The binder covers a surface of a MoaD/ThiS family protein where strands, loops and helices meet. Nonpolar side chains lie there among small polar residues and accessible backbone groups, with charged residues on an adjoining helix. The binder is a 90-residue miniprotein.

Target sequence: MMFGRDVMEVRFHGKDVDITVNMEPGSTVRRALEQANIMPSMVIVSYEGTVLPHSTPLQQNVELLVTTISSGG

Starting binder sequence: SKKRKKIIKSLKTLLENYIEDAGRMSPEKARKEFLKRIRVLGKQEGVSPKLLKKYVDAAKRFMKKNADTKELRKMPLKDALKEFEDLLNQ

Computed backbone of the complex, before any changes:
Amino acid sequence: MMFGRDVMEVRFHGKDVDITVNMEPGSTVRRALEQANIMPSMVIVSYEGTVLPHSTPLQQNVELLVTTISSGG
Amino acid sequence: SKKRKKIIKSLKTLLENYIEDAGRMSPEKARKEFLKRIRVLGKQEGVSPKLLKKYVDAAKRFMKKNADTKELRKMPLKDALKEFEDLLNQ
């Protein structure tokens, strides 16, 4: 059995959102959002107060803040 | 200016997302999403309406100067980010 290095947990949290998905290390924020059934075009993703490009590769377990873009606003 | 510096860094990241989106969707849609994200960020960070308008206008100028998204995507990212930062600081 492998050490589990083939899977990382990406947790998206925010207003009305708390979803964790399992991704291969090296997967991008965009791919993780799609796995979580979150439209990348509808959100801003931040790590510790810093906005991340959707193309950012993720290597280890991480918790990311999701801010939804309001269609009314 | 510590708060402004943080906001400008975030705006530059939104530009990076725009440049990538322009290769994955229609340029018109990518432009609309870019402006929408700038407005969301500005409201979240408590940017005054006047300053927010300056940032939106800077983004519009950037997109007008770099309307050919194929050429924009060939530009070194560092150069695109610096051009945008210069517009944000006007």

All structures and effects described here come from computation, and none has been measured in the laboratory. Each round makes one replacement in the baseline, the best binder up to that point.

## Round 1: E16Q

E16Q exchanges an acid for its amide in helix 1 of the binder. The starting design cannot be placed reliably on the target, so E16 has no assignable contacts.

The variant comes out ahead in the prediction and becomes the baseline. Q16 rests against target P53. Since the two side chains are similar in size, the benefit probably comes from removing a charge that is costly to shield from water beside a proline ring.

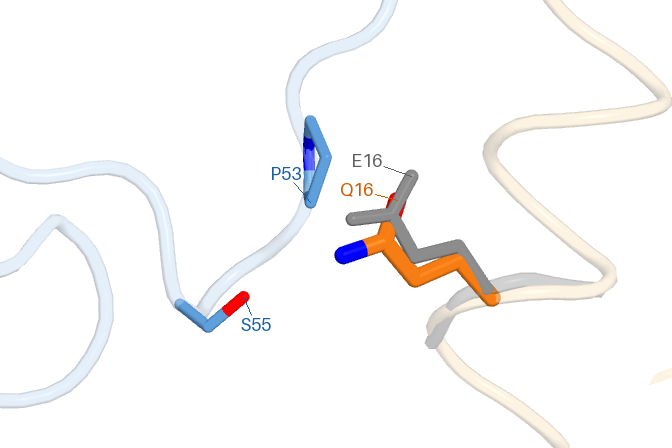
E16Q near target P53 and S55, with the old side chain in gray, the new one in orange and target residues in blue. Only one of the repeated predictions is pictured each time, with dashes for its possible hydrogen bonds; the text follows the consensus of the predictions, so the two can differ.

## Round 2: L41R

Binder L41, in helix 2, lightly contacts target I44 and V51. L41R puts a long, positively charged side chain in its place.

The replacement is predicted to be severely damaging and is dropped. The binder no longer has a dependable position on the target, likely because these nonpolar neighbors offer nothing to compensate a partly buried charge.

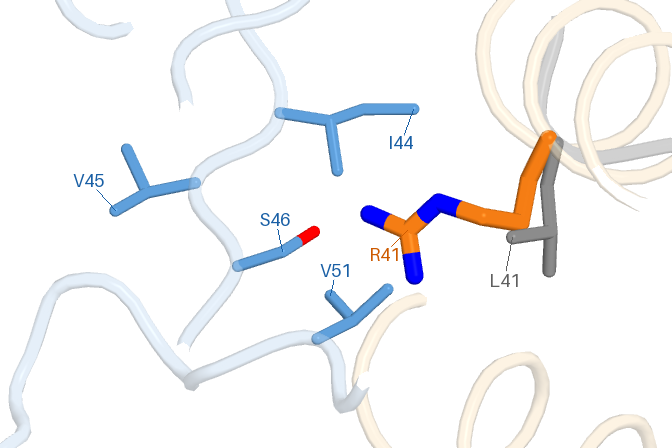
L41R laid onto the earlier design's pose, with target I44, V45, S46 and V51.

## Round 3: R24A

R24A cuts a helix 1 arginine back to a methyl group. In the baseline, this arginine lies against target R30, bringing like charges close together.

Alanine comes out behind in the prediction, so R24 stays. A24 makes no lasting contact with the target, which suggests that the long side chain contributes more than the repulsion costs.

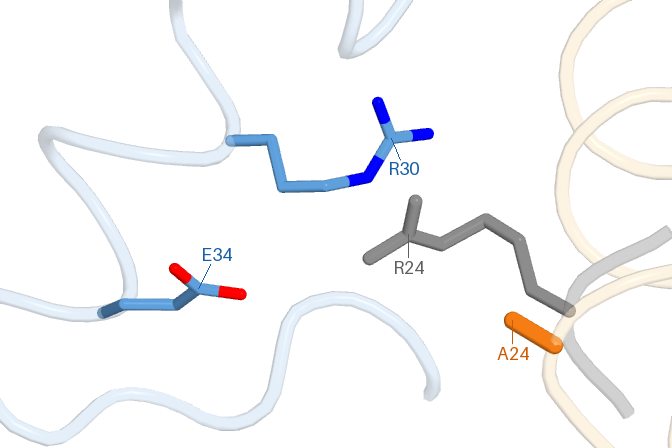
R24A with target R30 and E34.

## Round 4: R24Q

The same binder arginine, which leans on target R30, becomes a fairly long but neutral residue in R24Q.

This is predicted to be damaging, and the baseline is unchanged. Q24 only grazes target R30. Glutamine may lack the reach and the broad, flat end that allow arginines to lie against each other despite their charges.

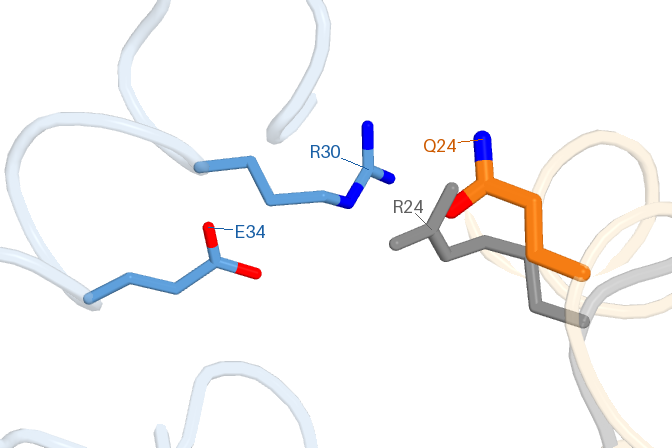
R24Q beside target R30 and E34.

## Round 5: K9S

K9S shortens a helix 1 lysine that has marginal contact with target T50.

The prediction puts the variant about level with the baseline, which keeps K9. S9 has no persistent target contact, so neither the lysine's charge nor its brush with the target appears to matter much.

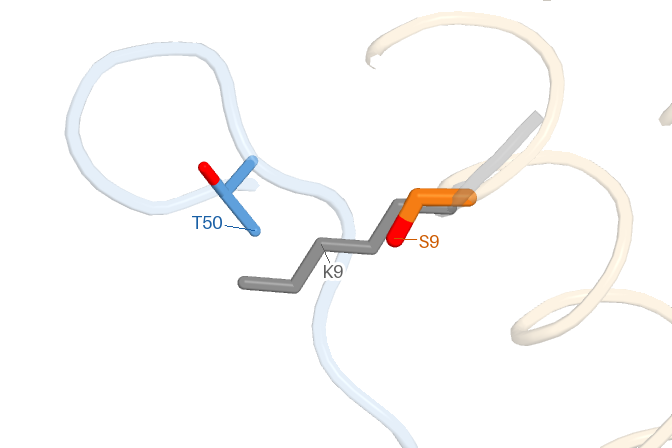
K9S with target T50.

## Round 6: V40M

In helix 2, binder V40 sits against target I44 and I69. V40M substitutes a longer, more flexible nonpolar side chain.

The variant falls behind in the prediction and is set aside. M40 keeps the valine's partners and also reaches target T67 and T68, while binder E33 settles against target S41. These added contacts do not explain the loss, although confining a flexible methionine may carry a cost.

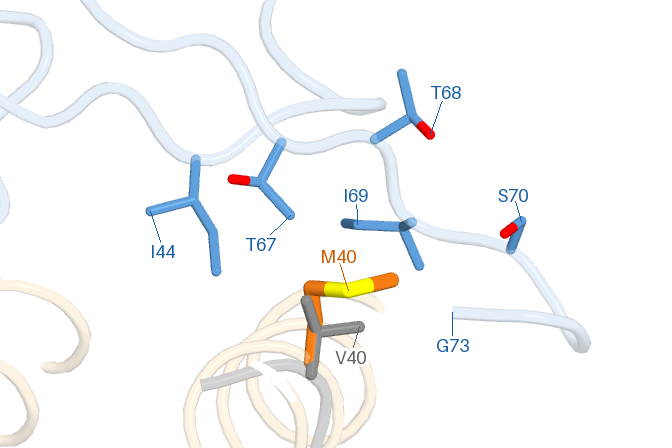
V40M among target I44, T67, T68, I69, S70 and G73.

## Round 7: Q44K

Binder Q44, in helix 2, forms a hydrogen bond with target T67. Q44K replaces its amide with a positively charged amine on a longer chain.

The replacement is predicted to be advantageous and is carried forward alongside E16Q. K44 loses the hydrogen bond and merely skims target S46, L65 and T67. The contacts leave the gain unexplained, and a longer-range effect of the charge is only a possibility.

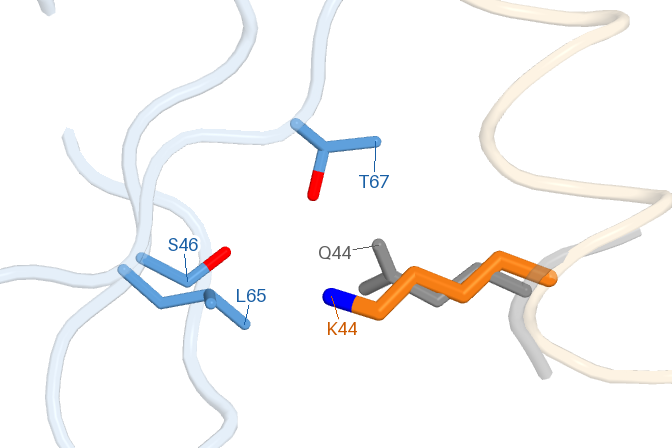
Q44K with target S46, L65 and T67.

## Round 8: N17E

N17E lengthens a helix 1 side chain and gives it a negative charge. The original asparagine hydrogen-bonds to the backbone of target H54.

Glutamate comes out far behind in the prediction, and N17 is retained. No trustworthy arrangement of the complex emerges. A bond to backbone demands precise geometry, and glutamate, which is longer and cannot donate a hydrogen bond from its charged side chain, probably fails to reproduce it.

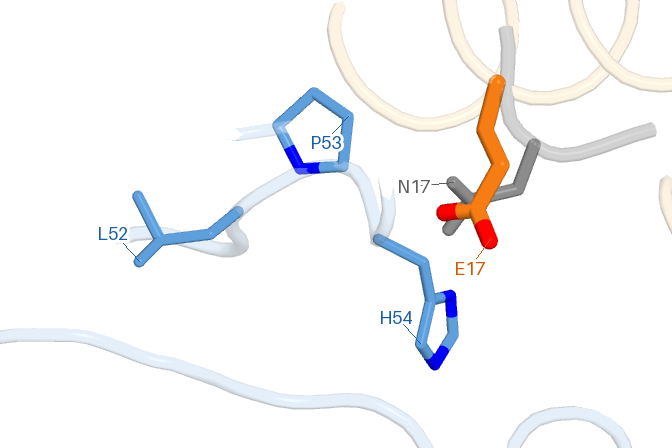
N17E beside target L52, P53 and H54.

## Round 9: L41M

L41M trades the binder leucine at the edge of target I44 and V51 for an unbranched residue that is also nonpolar.

The change is predicted to be damaging and is not kept. M41 makes the same faint contacts, and binder K9 now lies more firmly against target T50, so the contacts give no clear cause. Taken with the larger penalty for arginine, the result suggests that both nonpolar character and leucine's shape matter here.

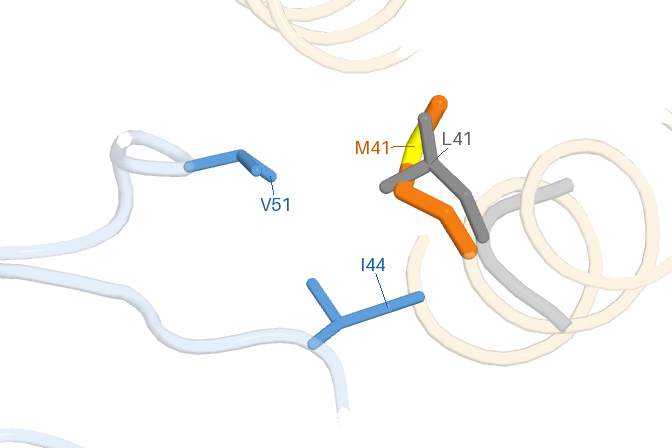
L41M with target I44 and V51.

## Round 10: K9L

Binder K9, which just reaches target T50, is replaced by a branched hydrophobic residue in K9L.

In the prediction this variant trails by a wide margin, and the baseline stands. L9 finds no stable partner on the target, although binder L14 gains contact with target I44. Because serine is tolerated here, loss of the lysine is an unlikely cause. Leucine may be unfavorable at an exposed site, but the contacts do not settle this.

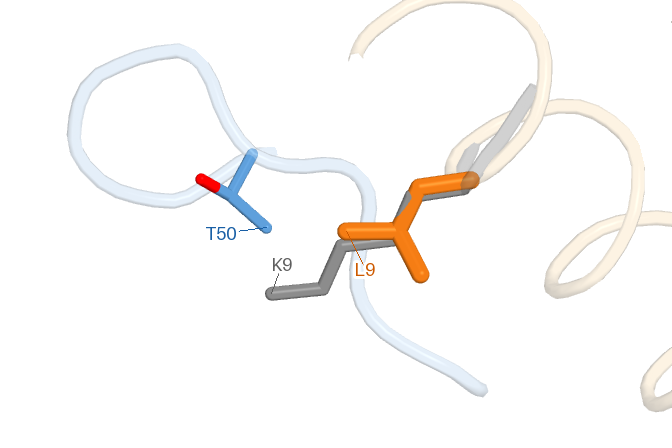
K9L near target T50.

## Round 11: R24N

R24N places a short amide where the binder's arginine meets target R30.

Asparagine comes out behind in the prediction and is discarded. N24 has no sustained target contact. Binder L14 gains contact with target I44, but binder R37 loses its hydrogen bond to the backbone of target V43. Alanine, glutamine and asparagine all fall short, which points to a need for arginine's length or charge.

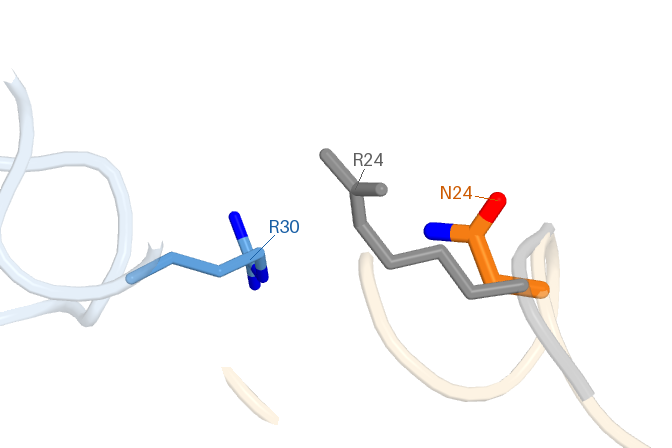
R24N with target R30.

## Round 12: E20R

E20R reverses the charge of a helix 1 glutamate that hydrogen-bonds to target S55.

The predicted damage is large, so E20 remains. The modelled binder loses its well-defined placement. Arginine cannot stand in for glutamate as a hydrogen-bond acceptor, and it probably adds repulsion in a region that already holds target R30 and binder R24.

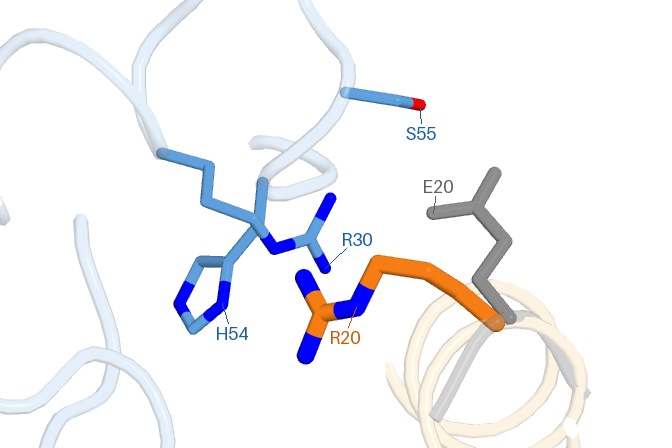
E20R laid onto the earlier design's pose, with target R30, H54 and S55.

## Round 13: E33I

Binder E33, in helix 2, makes glancing contact with target S41 and I69. E33I replaces the acid with a branched hydrocarbon side chain.

This variant comes out far ahead in the prediction, and E33I joins E16Q and Q44K in the baseline. I33 fits against target S41. Elsewhere, binder N17 gains close contact with target H54, while binder V40 loses its packing against target I44. Isoleucine can probably cover this spot without the cost of stripping water from a carboxylate, and the binder may seat a little differently as a result.

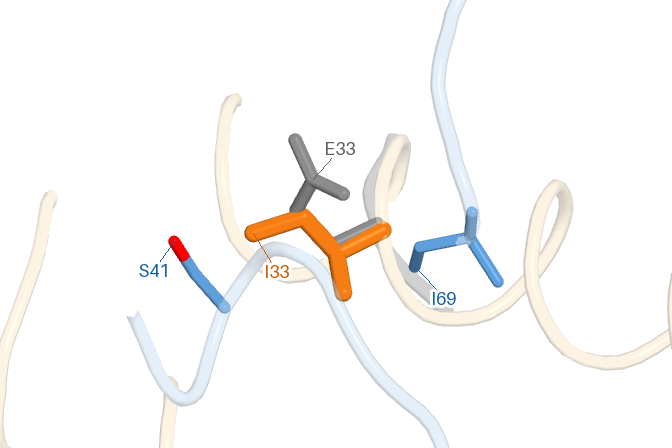
E33I with target S41 and I69.

## Round 14: K6D

In helix 1, binder K6 lies along target G49 and hydrogen-bonds to its backbone. K6D introduces a short side chain of opposite charge.

The replacement is predicted to be tolerated, but it brings no clear gain and is not adopted. D6 makes no consistent target contact. The lysine's bond thus seems to be worth little, perhaps because water competes for it at the rim of the interface.

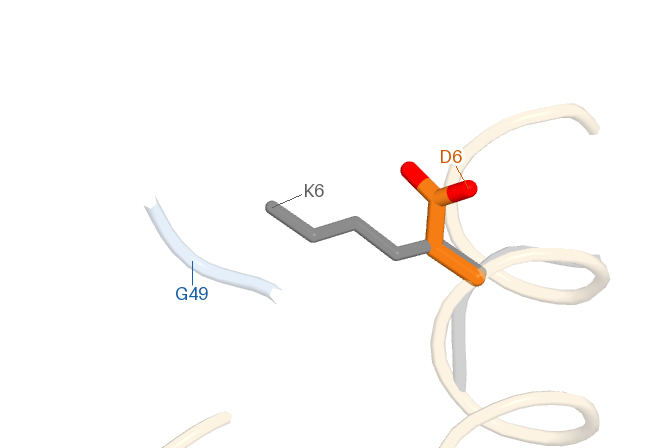
K6D beside target G49.

## Round 15: I33N

I33N swaps the binder isoleucine resting on target S41 for a polar residue of similar size.

The prediction places asparagine behind, and I33 is kept. N33 hydrogen-bonds to the backbone of target S41 and contacts target I69, and binder V40 regains target I44. However, binder Q16 loses a hydrogen bond to target S55, and binder N17 loses its packing against target H54. Local gains on helix 2 may come at the expense of the fit of helix 1.

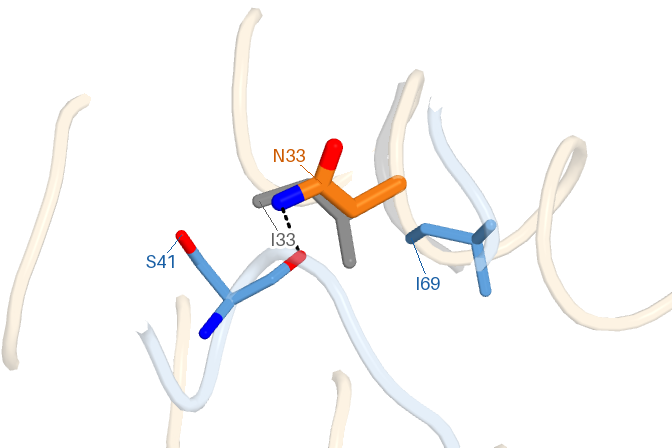
I33N near target S41 and I69.

## Round 16: L14K

Binder L14, in helix 1, makes a nonpolar contact with target I44. L14K puts a charged amine at this position.

Lysine is predicted to be highly damaging and is rejected. The position of the binder on the target becomes uncertain. As with L41R, the likely cause is an unpaired charge forced against the target's hydrophobic patch.

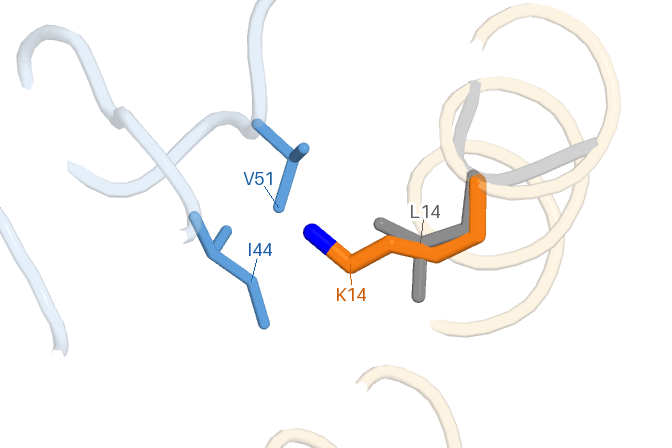
L14K laid onto the earlier design's pose, with target I44 and V51.

## Round 17: D21E

D21E adds a methylene group to a helix 1 aspartate that is in slight contact with target R30.

The variant comes out roughly even in the prediction, and D21 stays. E21 instead brushes target P40, S41 and H54. Exchanging one loose arrangement for another at the same charge apparently makes little difference.

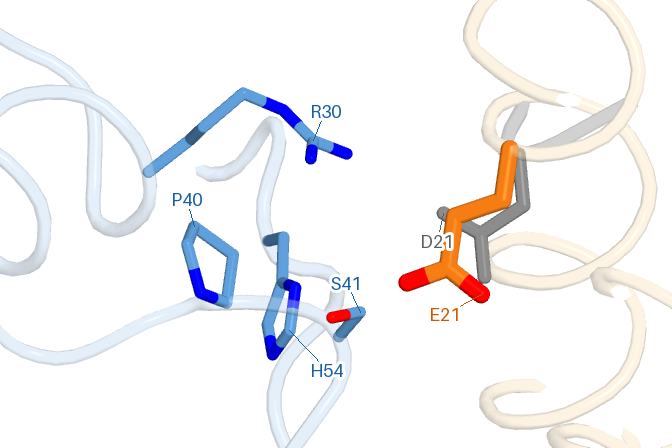
D21E among target R30, P40, S41 and H54.

## Round 18: K6T

K6T puts a small, neutral, polar residue in place of the binder lysine that lies on target G49 and bonds to its backbone.

Threonine is predicted to be tolerated, with essentially no change, so the baseline keeps K6. T6 only skirts target G49. Binder S10 gains a hydrogen bond to the backbone of target V51, and binder L41 closes up against that same valine. These contacts may offset the lost bond, although the aspartate result suggests there is little to offset.

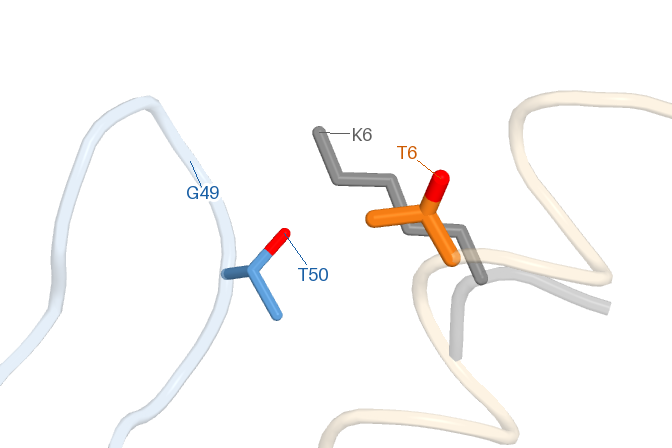
K6T with target G49 and T50.

## The resulting design

The best design of the series carries E16Q, E33I and Q44K. It comes out far ahead of the start in the prediction, and its interface is modelled with confidence.

Final binder sequence: SKKRKKIIKSLKTLLQNYIEDAGRMSPEKARKIFLKRIRVLGKKEGVSPKLLKKYVDAAKRFMKKNADTKELRKMPLKDALKEFEDLLNQ

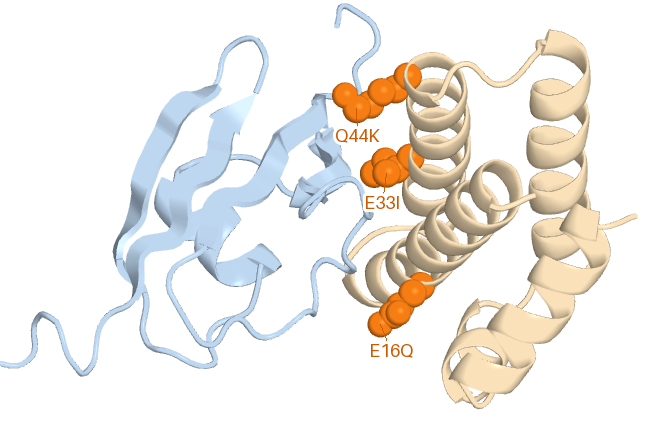
The whole final complex, with the target in pale blue, the binder in pale orange and the side chains that differ from the start as orange spheres.

## What the target asks of a binder

The predictions favor a nonpolar center over target I44, V51 and I69. In the final model, binder L14 covers target I44, binder S10 and T13 lie against target V51, and binder K36, R37 and V40 meet target I69. Leucine is preferred at binder positions 14 and 41, where a positive charge is heavily penalized, and methionine does less well than binder V40 or L41.

Around this center, the predictions favor closely matched polar groups. Binder Q16, better neutral than acidic, contacts target P53 and S55. The short amide of binder N17 bonds to the backbone of target H54, and the acid of binder E20 pairs with target R30 and bonds to target S55. Binder R24 forms a salt bridge with target E34 in the final model, which may explain its advantage over shorter, neutral residues. Binder R37 bonds to the backbone of target P40 and V43, though no replacement tests its importance.

Toward the edges, the predictions favor isoleucine at binder position 33 and lysine at 44, while positions 6, 9 and 21 accept the polar alternatives tried. They argue against leucine at binder position 9, glutamate at 17 and arginine at 20, and against choosing a side chain simply because it touches more of the target.